# Single-residue changes in a nanobody against an HMA domain-containing protein

The target is an HMA domain-containing protein from Alphaproteobacteria.

Target sequence: METSTIRIAIRGLNEPWDASRIPAVLEEIGDALREEADISARLTADSMTIAIDVATDRLPDAATLLRDLGLI

Starting nanobody, numbered sequentially: EVKLVESGGGLVQPGGSLRLSCAASGFTFGVDVSGWYRQTPGKQRDLVADINLIGRANYGDSVKGRFTISRDNTKNTVYLQMNSLKPEDTAVYYCARKVYDDRRLIMYWGQGTQVTVSS

Predicted complex (target, then binder):
């Protein structure tokens, strides 16, 4: 199954939340995708970007959920 | 069960400042968009500002540069700092939280707090 990547820009490290929260944020996004949309995802992050890999045929549903929650 | 409680509203003169707080309780942990809407009599509720889990904020055009939204996830509280207040900012301000519950997008609302900007 081919995969696609959704990229979310993390607003700069100078925003009111800090980088130590990134692992917990990835976990919460992954849980939302699994629990609310039944989507398995691989989530990674660097200091500027969260990357979410999903099956390409699930991309529209993943994007819809993420958009509804203001993440994209 | 779930509850949103606003505080910080009141009467202030033009050019003044207020800070609104919205404490959330009873929600399960998860991804949300939380923020503030305002309503004047006879009109629909308009977005003032919202903020997501990672701190990304959106503002209504009429408040950009004057209002700042922030959140403290350890207290489940969202704040709206309102500066340079104008009479047209007079409204009931509602805290709102948007989450998925049982595969549905649900908007929860607080009871509202009155903000009045008058000389």
């Amino acid at each position: 199954m081919e995969t696609s990547t959704i990229r979310i820009a993390i607003r700069g490290l100078n925003e009111p939340w800090d980088a130590s929260r990134i692992p917990a944020v990835l976990e919460e996004i992954g849980d939302a995708l699994r629990e609310e949309a039944d989507i398995s995802a691989r989530l990674t992050a660097d200091s500027m970007t969260i990357a979410i890999d999903v099956a390409t045929d699930r991309l529209p549903d993943a994007a819809t959920l993420l958009r509804d929650l203001g993440l994209i | 069960e779930v509850k949103l409680v606003e505080s910080g509203g009141g009467l202030v003169q033009p050019g003044g400042s207020l800070r609104l707080s919205c404490a959330a309780s009873g929600f399960t942990f998860g991804v949300d968009v939380s923020g503030w809407y305002r309503q004047t009599p006879g009109k629909q509720r308009d977005l003032v500002a919202d903020i997501n889990l990672i701190g990304r904020a959106n503002y209504g055009d009429s408040v950009k540069g004057r209002f700042t939204i922030s959140r403290d996830n350890t207290k489940n509280t969202v704040y709206l700092q309102m500066n340079s207040l104008k009479p047209e900012d007079t409204a009931v301000y509602y805290c709102a939280r948007k989450v998925y519950d049982d595969r549905r997008l649900i908007m929860y609302w607080g009871q509202g707090t009155q903000v009045t900007v008058s000389s």

All structures and binding effects described here are computed, not measured.

## 1. F29->N

Binder F29, in CDR1, grazes target E28. F29->N likely favors complex formation by a wide margin and becomes the baseline. N29 only brushes target E28 and E36, so the benefit may be indirect: binder V31 now packs against target A32, and binder R103 forms a salt bridge with target D38.

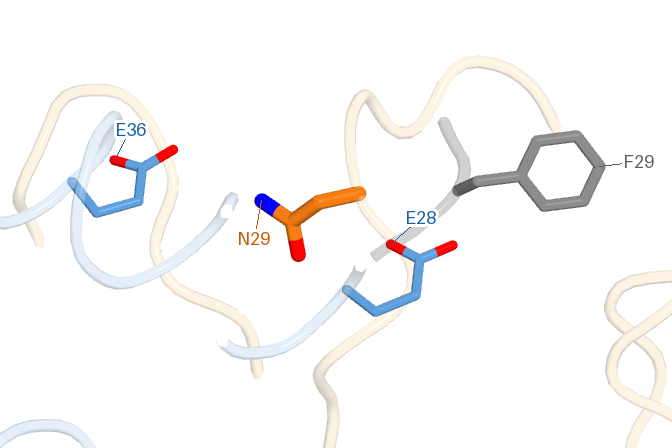
F29->N near target E28 and E36, with the old side chain gray, the new one orange and target residues blue. Throughout, dashed lines are the polar contacts of just the one model drawn; only those that persist from model to model count as bonds in the text.

## 2. G30->P

The backbone of binder G30, in CDR1, hydrogen-bonds to target E28. With G30->P, the binder is predicted to bind far more weakly than the baseline. No reliable pose emerges, leaving the cause uncertain, although proline lacks the amide hydrogen that this bond may require.

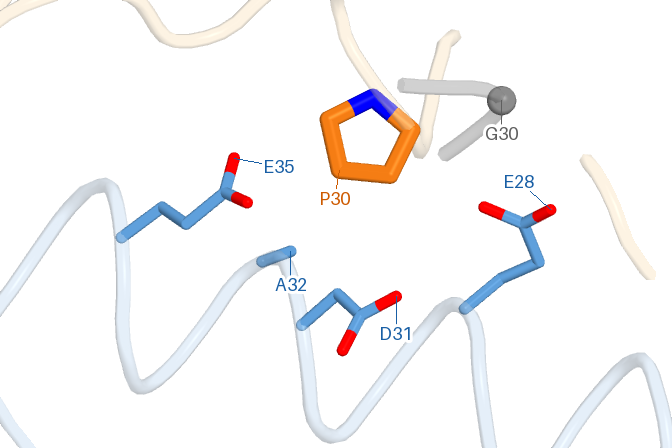
G30->P with target E28, D31, A32 and E35.

## 3. D32->S

Binder D32, in CDR1, lightly touches target L69. The D32->S variant is expected to lose affinity. S32 makes no stable target contact, and binder V31 leaves target A32, although CDR2 gains some packing. The aspartate may help position CDR1.

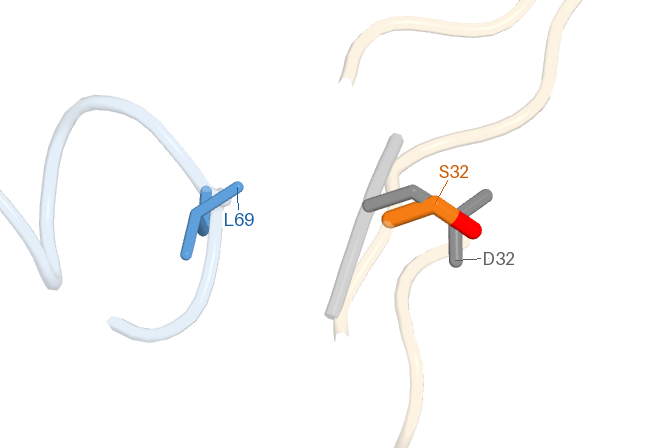
D32->S beside target L69.

## 4. L53->V

Binder L53, in CDR2, rests against target V25. The computed verdict on L53->V is roughly neutral, so leucine stays. V53 only skims target V25 and L71, while binder V31 gains packing with target I29, perhaps offsetting the loss.

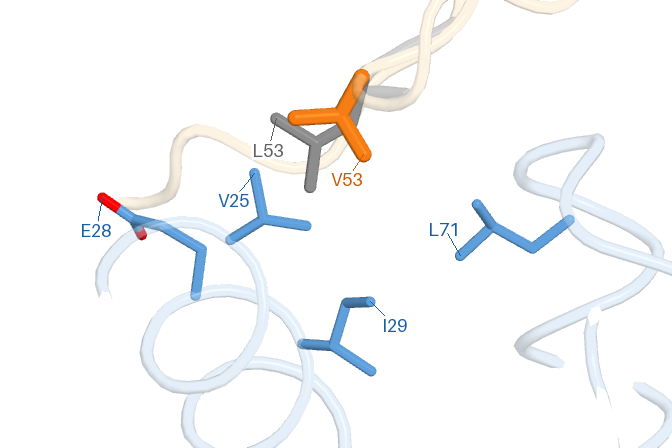
L53->V with target V25, E28, I29 and L71.

## 5. R56->Q

Binder R56, in CDR2, hydrogen-bonds to the target backbone at A9, G70 and L71. For R56->Q, predicted binding improves, and the change is kept. Q56 bonds to the backbone of target A9 and R11 and lies against L13, while binder N52 gains contact with target L71. A shorter, neutral amide, able to both donate and accept hydrogen bonds, may suit this stretch of backbone better.

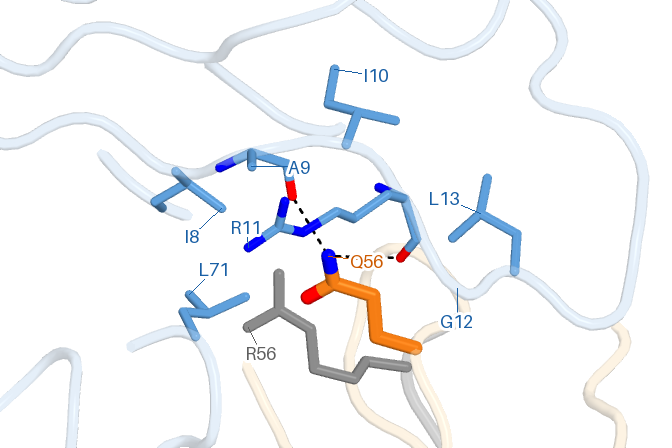
R56->Q with target I8 through L13 and L71.

## 6. R103->K

Binder R103, in CDR3, hydrogen-bonds to target E35 and E36, packs against E36 and forms a salt bridge with D38. R103->K likely leaves complex formation essentially unaffected and is not adopted. Lysine reproduces these contacts, suggesting that either long, positive side chain serves.

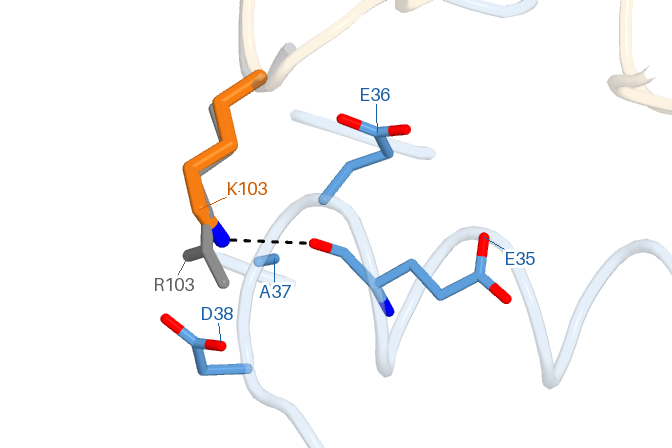
R103->K with target E35, E36, A37 and D38.

## 7. L53->V

In the baseline carrying Q56, binder L53 makes a backbone hydrogen bond to target R21. Evaluated here, the L53->V binder is predicted to bind about as strongly as the baseline, and leucine remains. V53 again grazes target V25 and L71, and the lost bond appears to matter little.

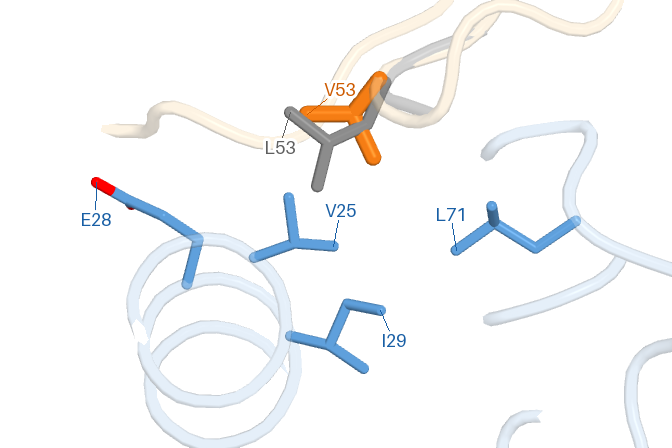
L53->V near target V25, E28, I29 and L71.

## 8. V31->I

Binder V31, in CDR1, sits among the target's helical residues E28, I29, A32 and L69. The V31->I variant is expected to lose affinity. Isoleucine touches the same residues, so the contacts do not explain the loss, though space may be too tight for an extra carbon.

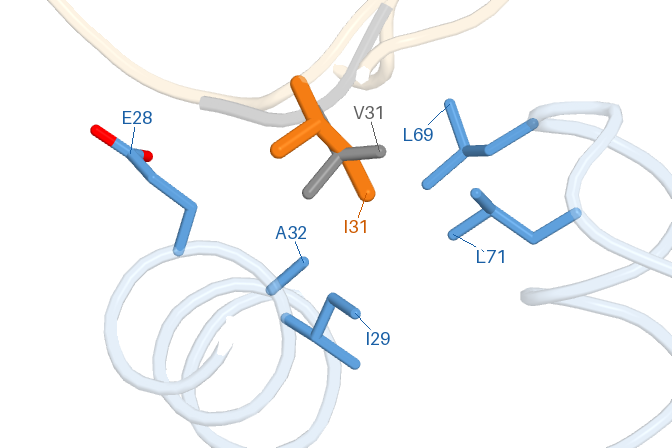
V31->I with target E28, I29, A32, L69 and L71.

## 9. G30->P

In the current baseline, binder G30 only brushes target E28. The computed verdict on G30->P is stabilizing, and it is carried forward. P30 packs against target E28, and binder L53 trades its bond to target R21 for packing with I29. Unlike in variant 2, glycine has no hydrogen bond to the target to lose, which may let proline's packing and rigidity pay off.

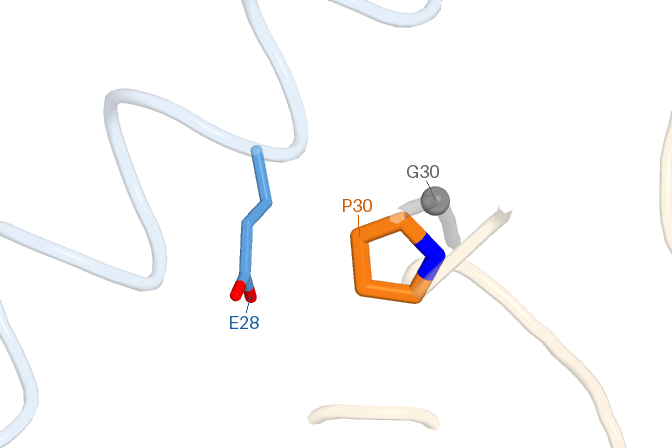
G30->P beside target E28.

## 10. D101->R

Binder D101, in CDR3, makes marginal contact with target E36. For D101->R, predicted binding is greatly weakened. The variant has no dependable pose, so contacts cannot explain why a positive charge fares poorly near this acidic residue.

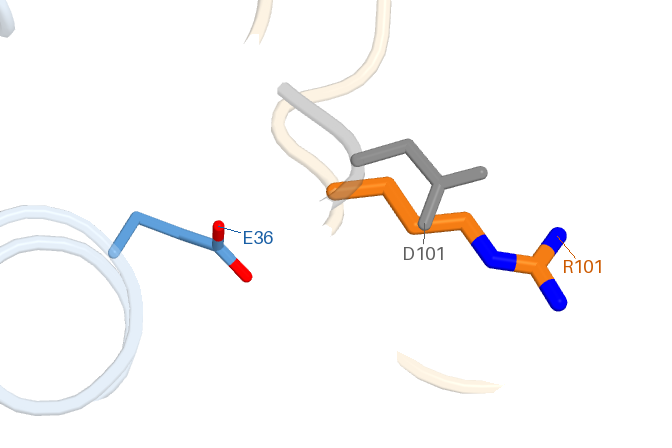
D101->R beside target E36.

## 11. Y100->T

Binder Y100, in CDR3, packs against target E36, L65, D68 and L69 and hydrogen-bonds to D68. Y100->T likely disfavors complex formation strongly. T100 loses target D68 while keeping the other partners. The bond from binder K98 to the target D68 backbone and the salt bridge of binder R103 also disappear. Threonine is probably too short to span this site.

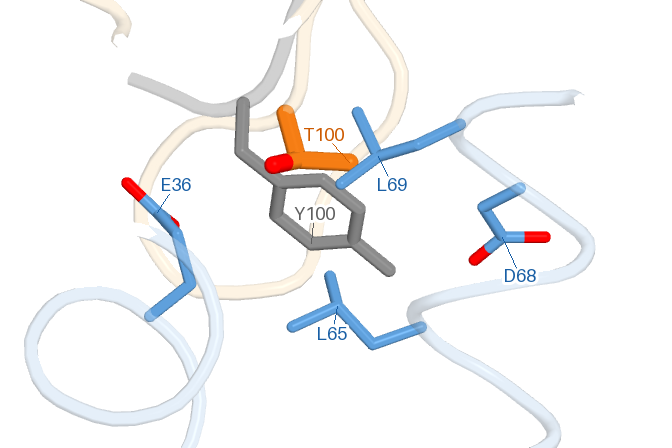
Y100->T with target E36, L65, D68 and L69.

## 12. V31->Y

Binder V31 now contacts target E28, A32 and L69. With V31->Y, the binder is predicted to bind far more weakly than the baseline. Y31 leaves target L69 and extends to D31, E35 and E36, hydrogen-bonding to E35. Together with the isoleucine result, this suggests that a compact fit matters more here than added contacts.

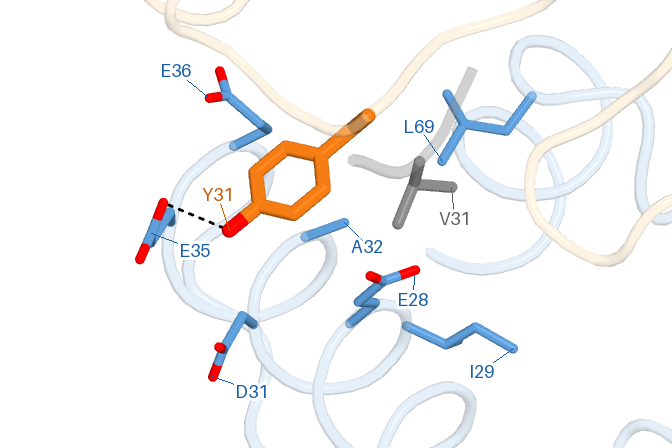
V31->Y with target E28, I29, D31, A32, E35, E36 and L69.

## 13. Y100->W

Binder Y100 spans target E36, L65 and L69 and bonds to D68. The Y100->W variant is expected to lose much affinity. W100 keeps the packing and adds target T64 but lacks the D68 hydrogen bond, and binder R103 loses its hold on target E36. The larger ring apparently cannot replace the hydroxyl and may displace the loop.

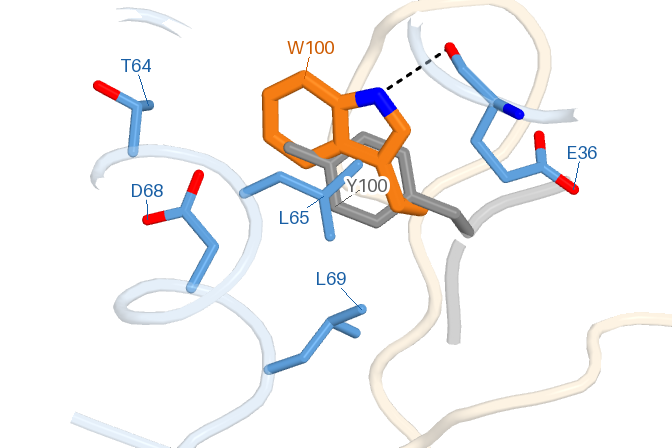
Y100->W with target E36, T64, L65, D68 and L69.

## 14. Y100->R

Binder Y100 touches both acidic target residues (E36, D68) and nonpolar ones (L65, L69). The computed verdict on Y100->R is strongly destabilizing. R100 forms salt bridges with target E28 and E35 and lies against A32 and E36, abandoning L65, D68 and L69. Binder R103 also loses its salt bridge. The new charge pairs seemingly cannot replace the aromatic anchor.

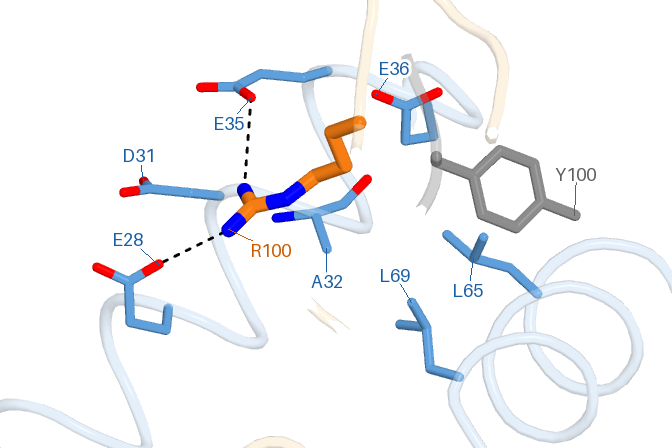
Y100->R with target E28, D31, A32, E35, E36, L65 and L69.

## 15. Q56->L

Binder Q56 bonds to the backbone of target A9 and R11 and contacts L13. For Q56->L, predicted binding is weakened. L56 merely skims target L13 and G70, and binder N52 and L53 lose packing. The likely cause is that a hydrocarbon side chain cannot make those hydrogen bonds.

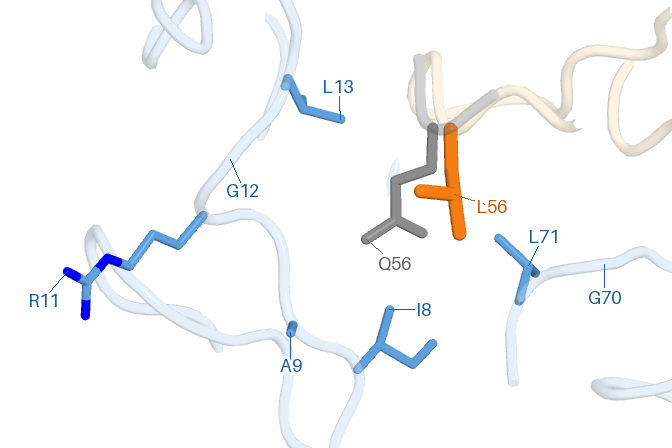
Q56->L with target I8, A9, R11, G12, L13, G70 and L71.

## 16. L53->M

Binder L53 now rests on target I29. L53->M likely disfavors complex formation by a wide margin. M53 reaches target V25, E28, I29 and L71, so lost contacts are not the explanation. Since valine is tolerated, the site may prefer a branched side chain to a long, flexible one.

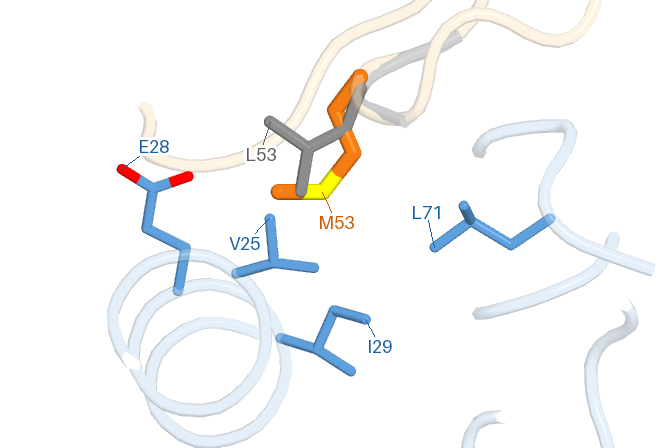
L53->M with target V25, E28, I29 and L71.

## 17. V99->T

Binder V99, in CDR3, grazes target L69. With V99->T, the binder is predicted to bind about as strongly as the baseline, and valine is retained. The similarly shaped threonine remains peripheral, which probably explains the tolerance. A new hydrogen bond from binder Y59 to target N14 brings no evident gain.

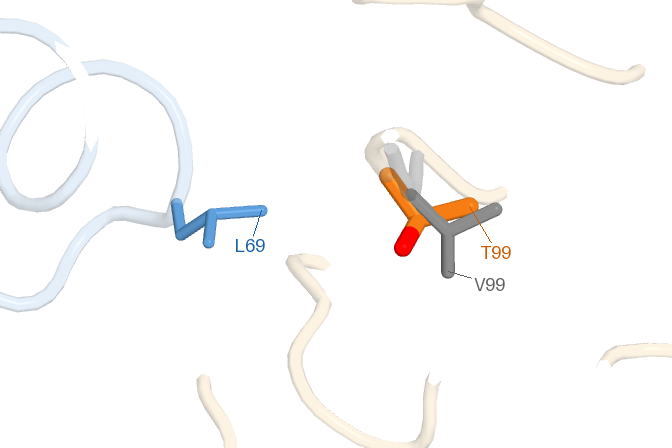
V99->T beside target L69.

## 18. D32->R

Binder D32 has only glancing contact with target L69. The D32->R variant is expected to suffer a large loss of affinity. R32 forms salt bridges with target E35 and E36 and packs against A32 and L69. However, binder P30 and V31 lose target E28, and V31 also loses target A32. As with serine, replacing the aspartate seems to unseat CDR1.

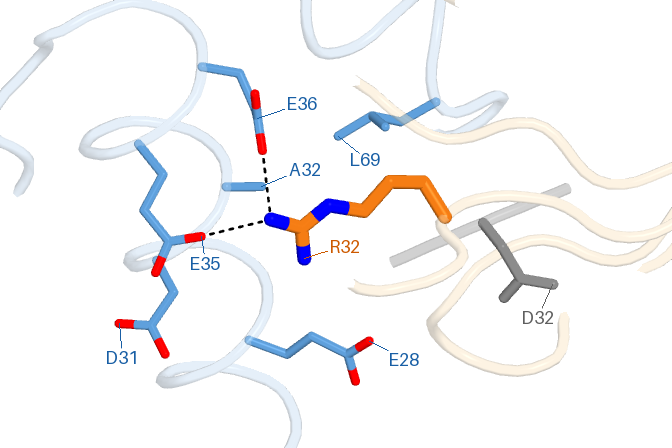
D32->R with target E28, D31, A32, E35, E36 and L69.

## 19. R103->N

Binder R103 holds target E36 through packing and a backbone hydrogen bond, and pairs with target D38. The computed verdict on R103->N is strongly destabilizing. N103 hydrogen-bonds to target E35 and E36 but loses the packing and salt bridge. Given that lysine is tolerated, length and positive charge probably matter here.

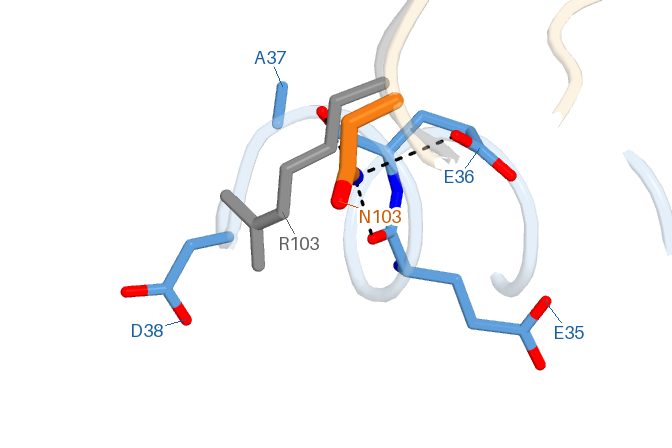
R103->N with target E35, E36, A37 and D38.

## Final design and target preferences

The best design carries F29->N + G30->P + R56->Q and is predicted to bind far better than the starting nanobody.

Final sequence: EVKLVESGGGLVQPGGSLRLSCAASGFTNPVDVSGWYRQTPGKQRDLVADINLIGQANYGDSVKGRFTISRDNTKNTVYLQMNSLKPEDTAVYYCARKVYDDRRLIMYWGQGTQVTVSS

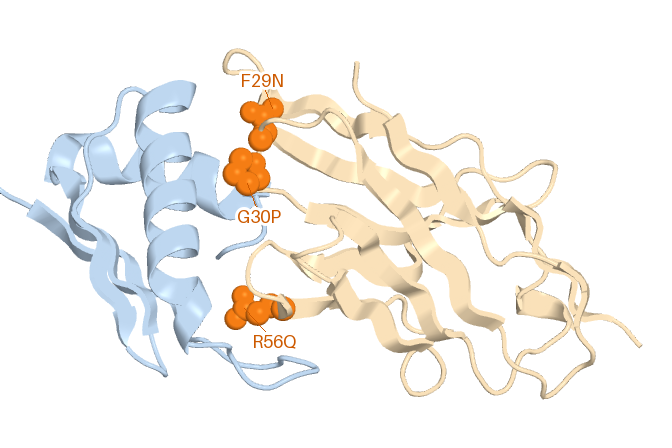
The final complex, with the target pale blue, the binder pale orange and the changed side chains as orange spheres.

In CDR3, the predictions favor tyrosine at binder position 100, covering target L65 and L69 while bonding to D68, and arginine or lysine at 103 to reach target D38. In CDR1, they favor asparagine at 29, a compact valine at 31 against the target helices, and proline at 30, though proline helps only in the baseline carrying Q56. In CDR2, they favor leucine or valine at 53 and glutamine at 56 to bond with the target backbone. Binder V33, N52, I54, I69, K98 and L105 also contact the target but remain untested.

The predictions argue against enlarging binder residue 31, placing methionine at 53, or replacing Y100, D32 or D101, even though the two aspartates hardly contact the target. Although this target surface is acidic, arginine at binder position 32, 100 or 101 sharply weakens predicted binding. Preserving the existing packing appears to be worth more than adding salt bridges.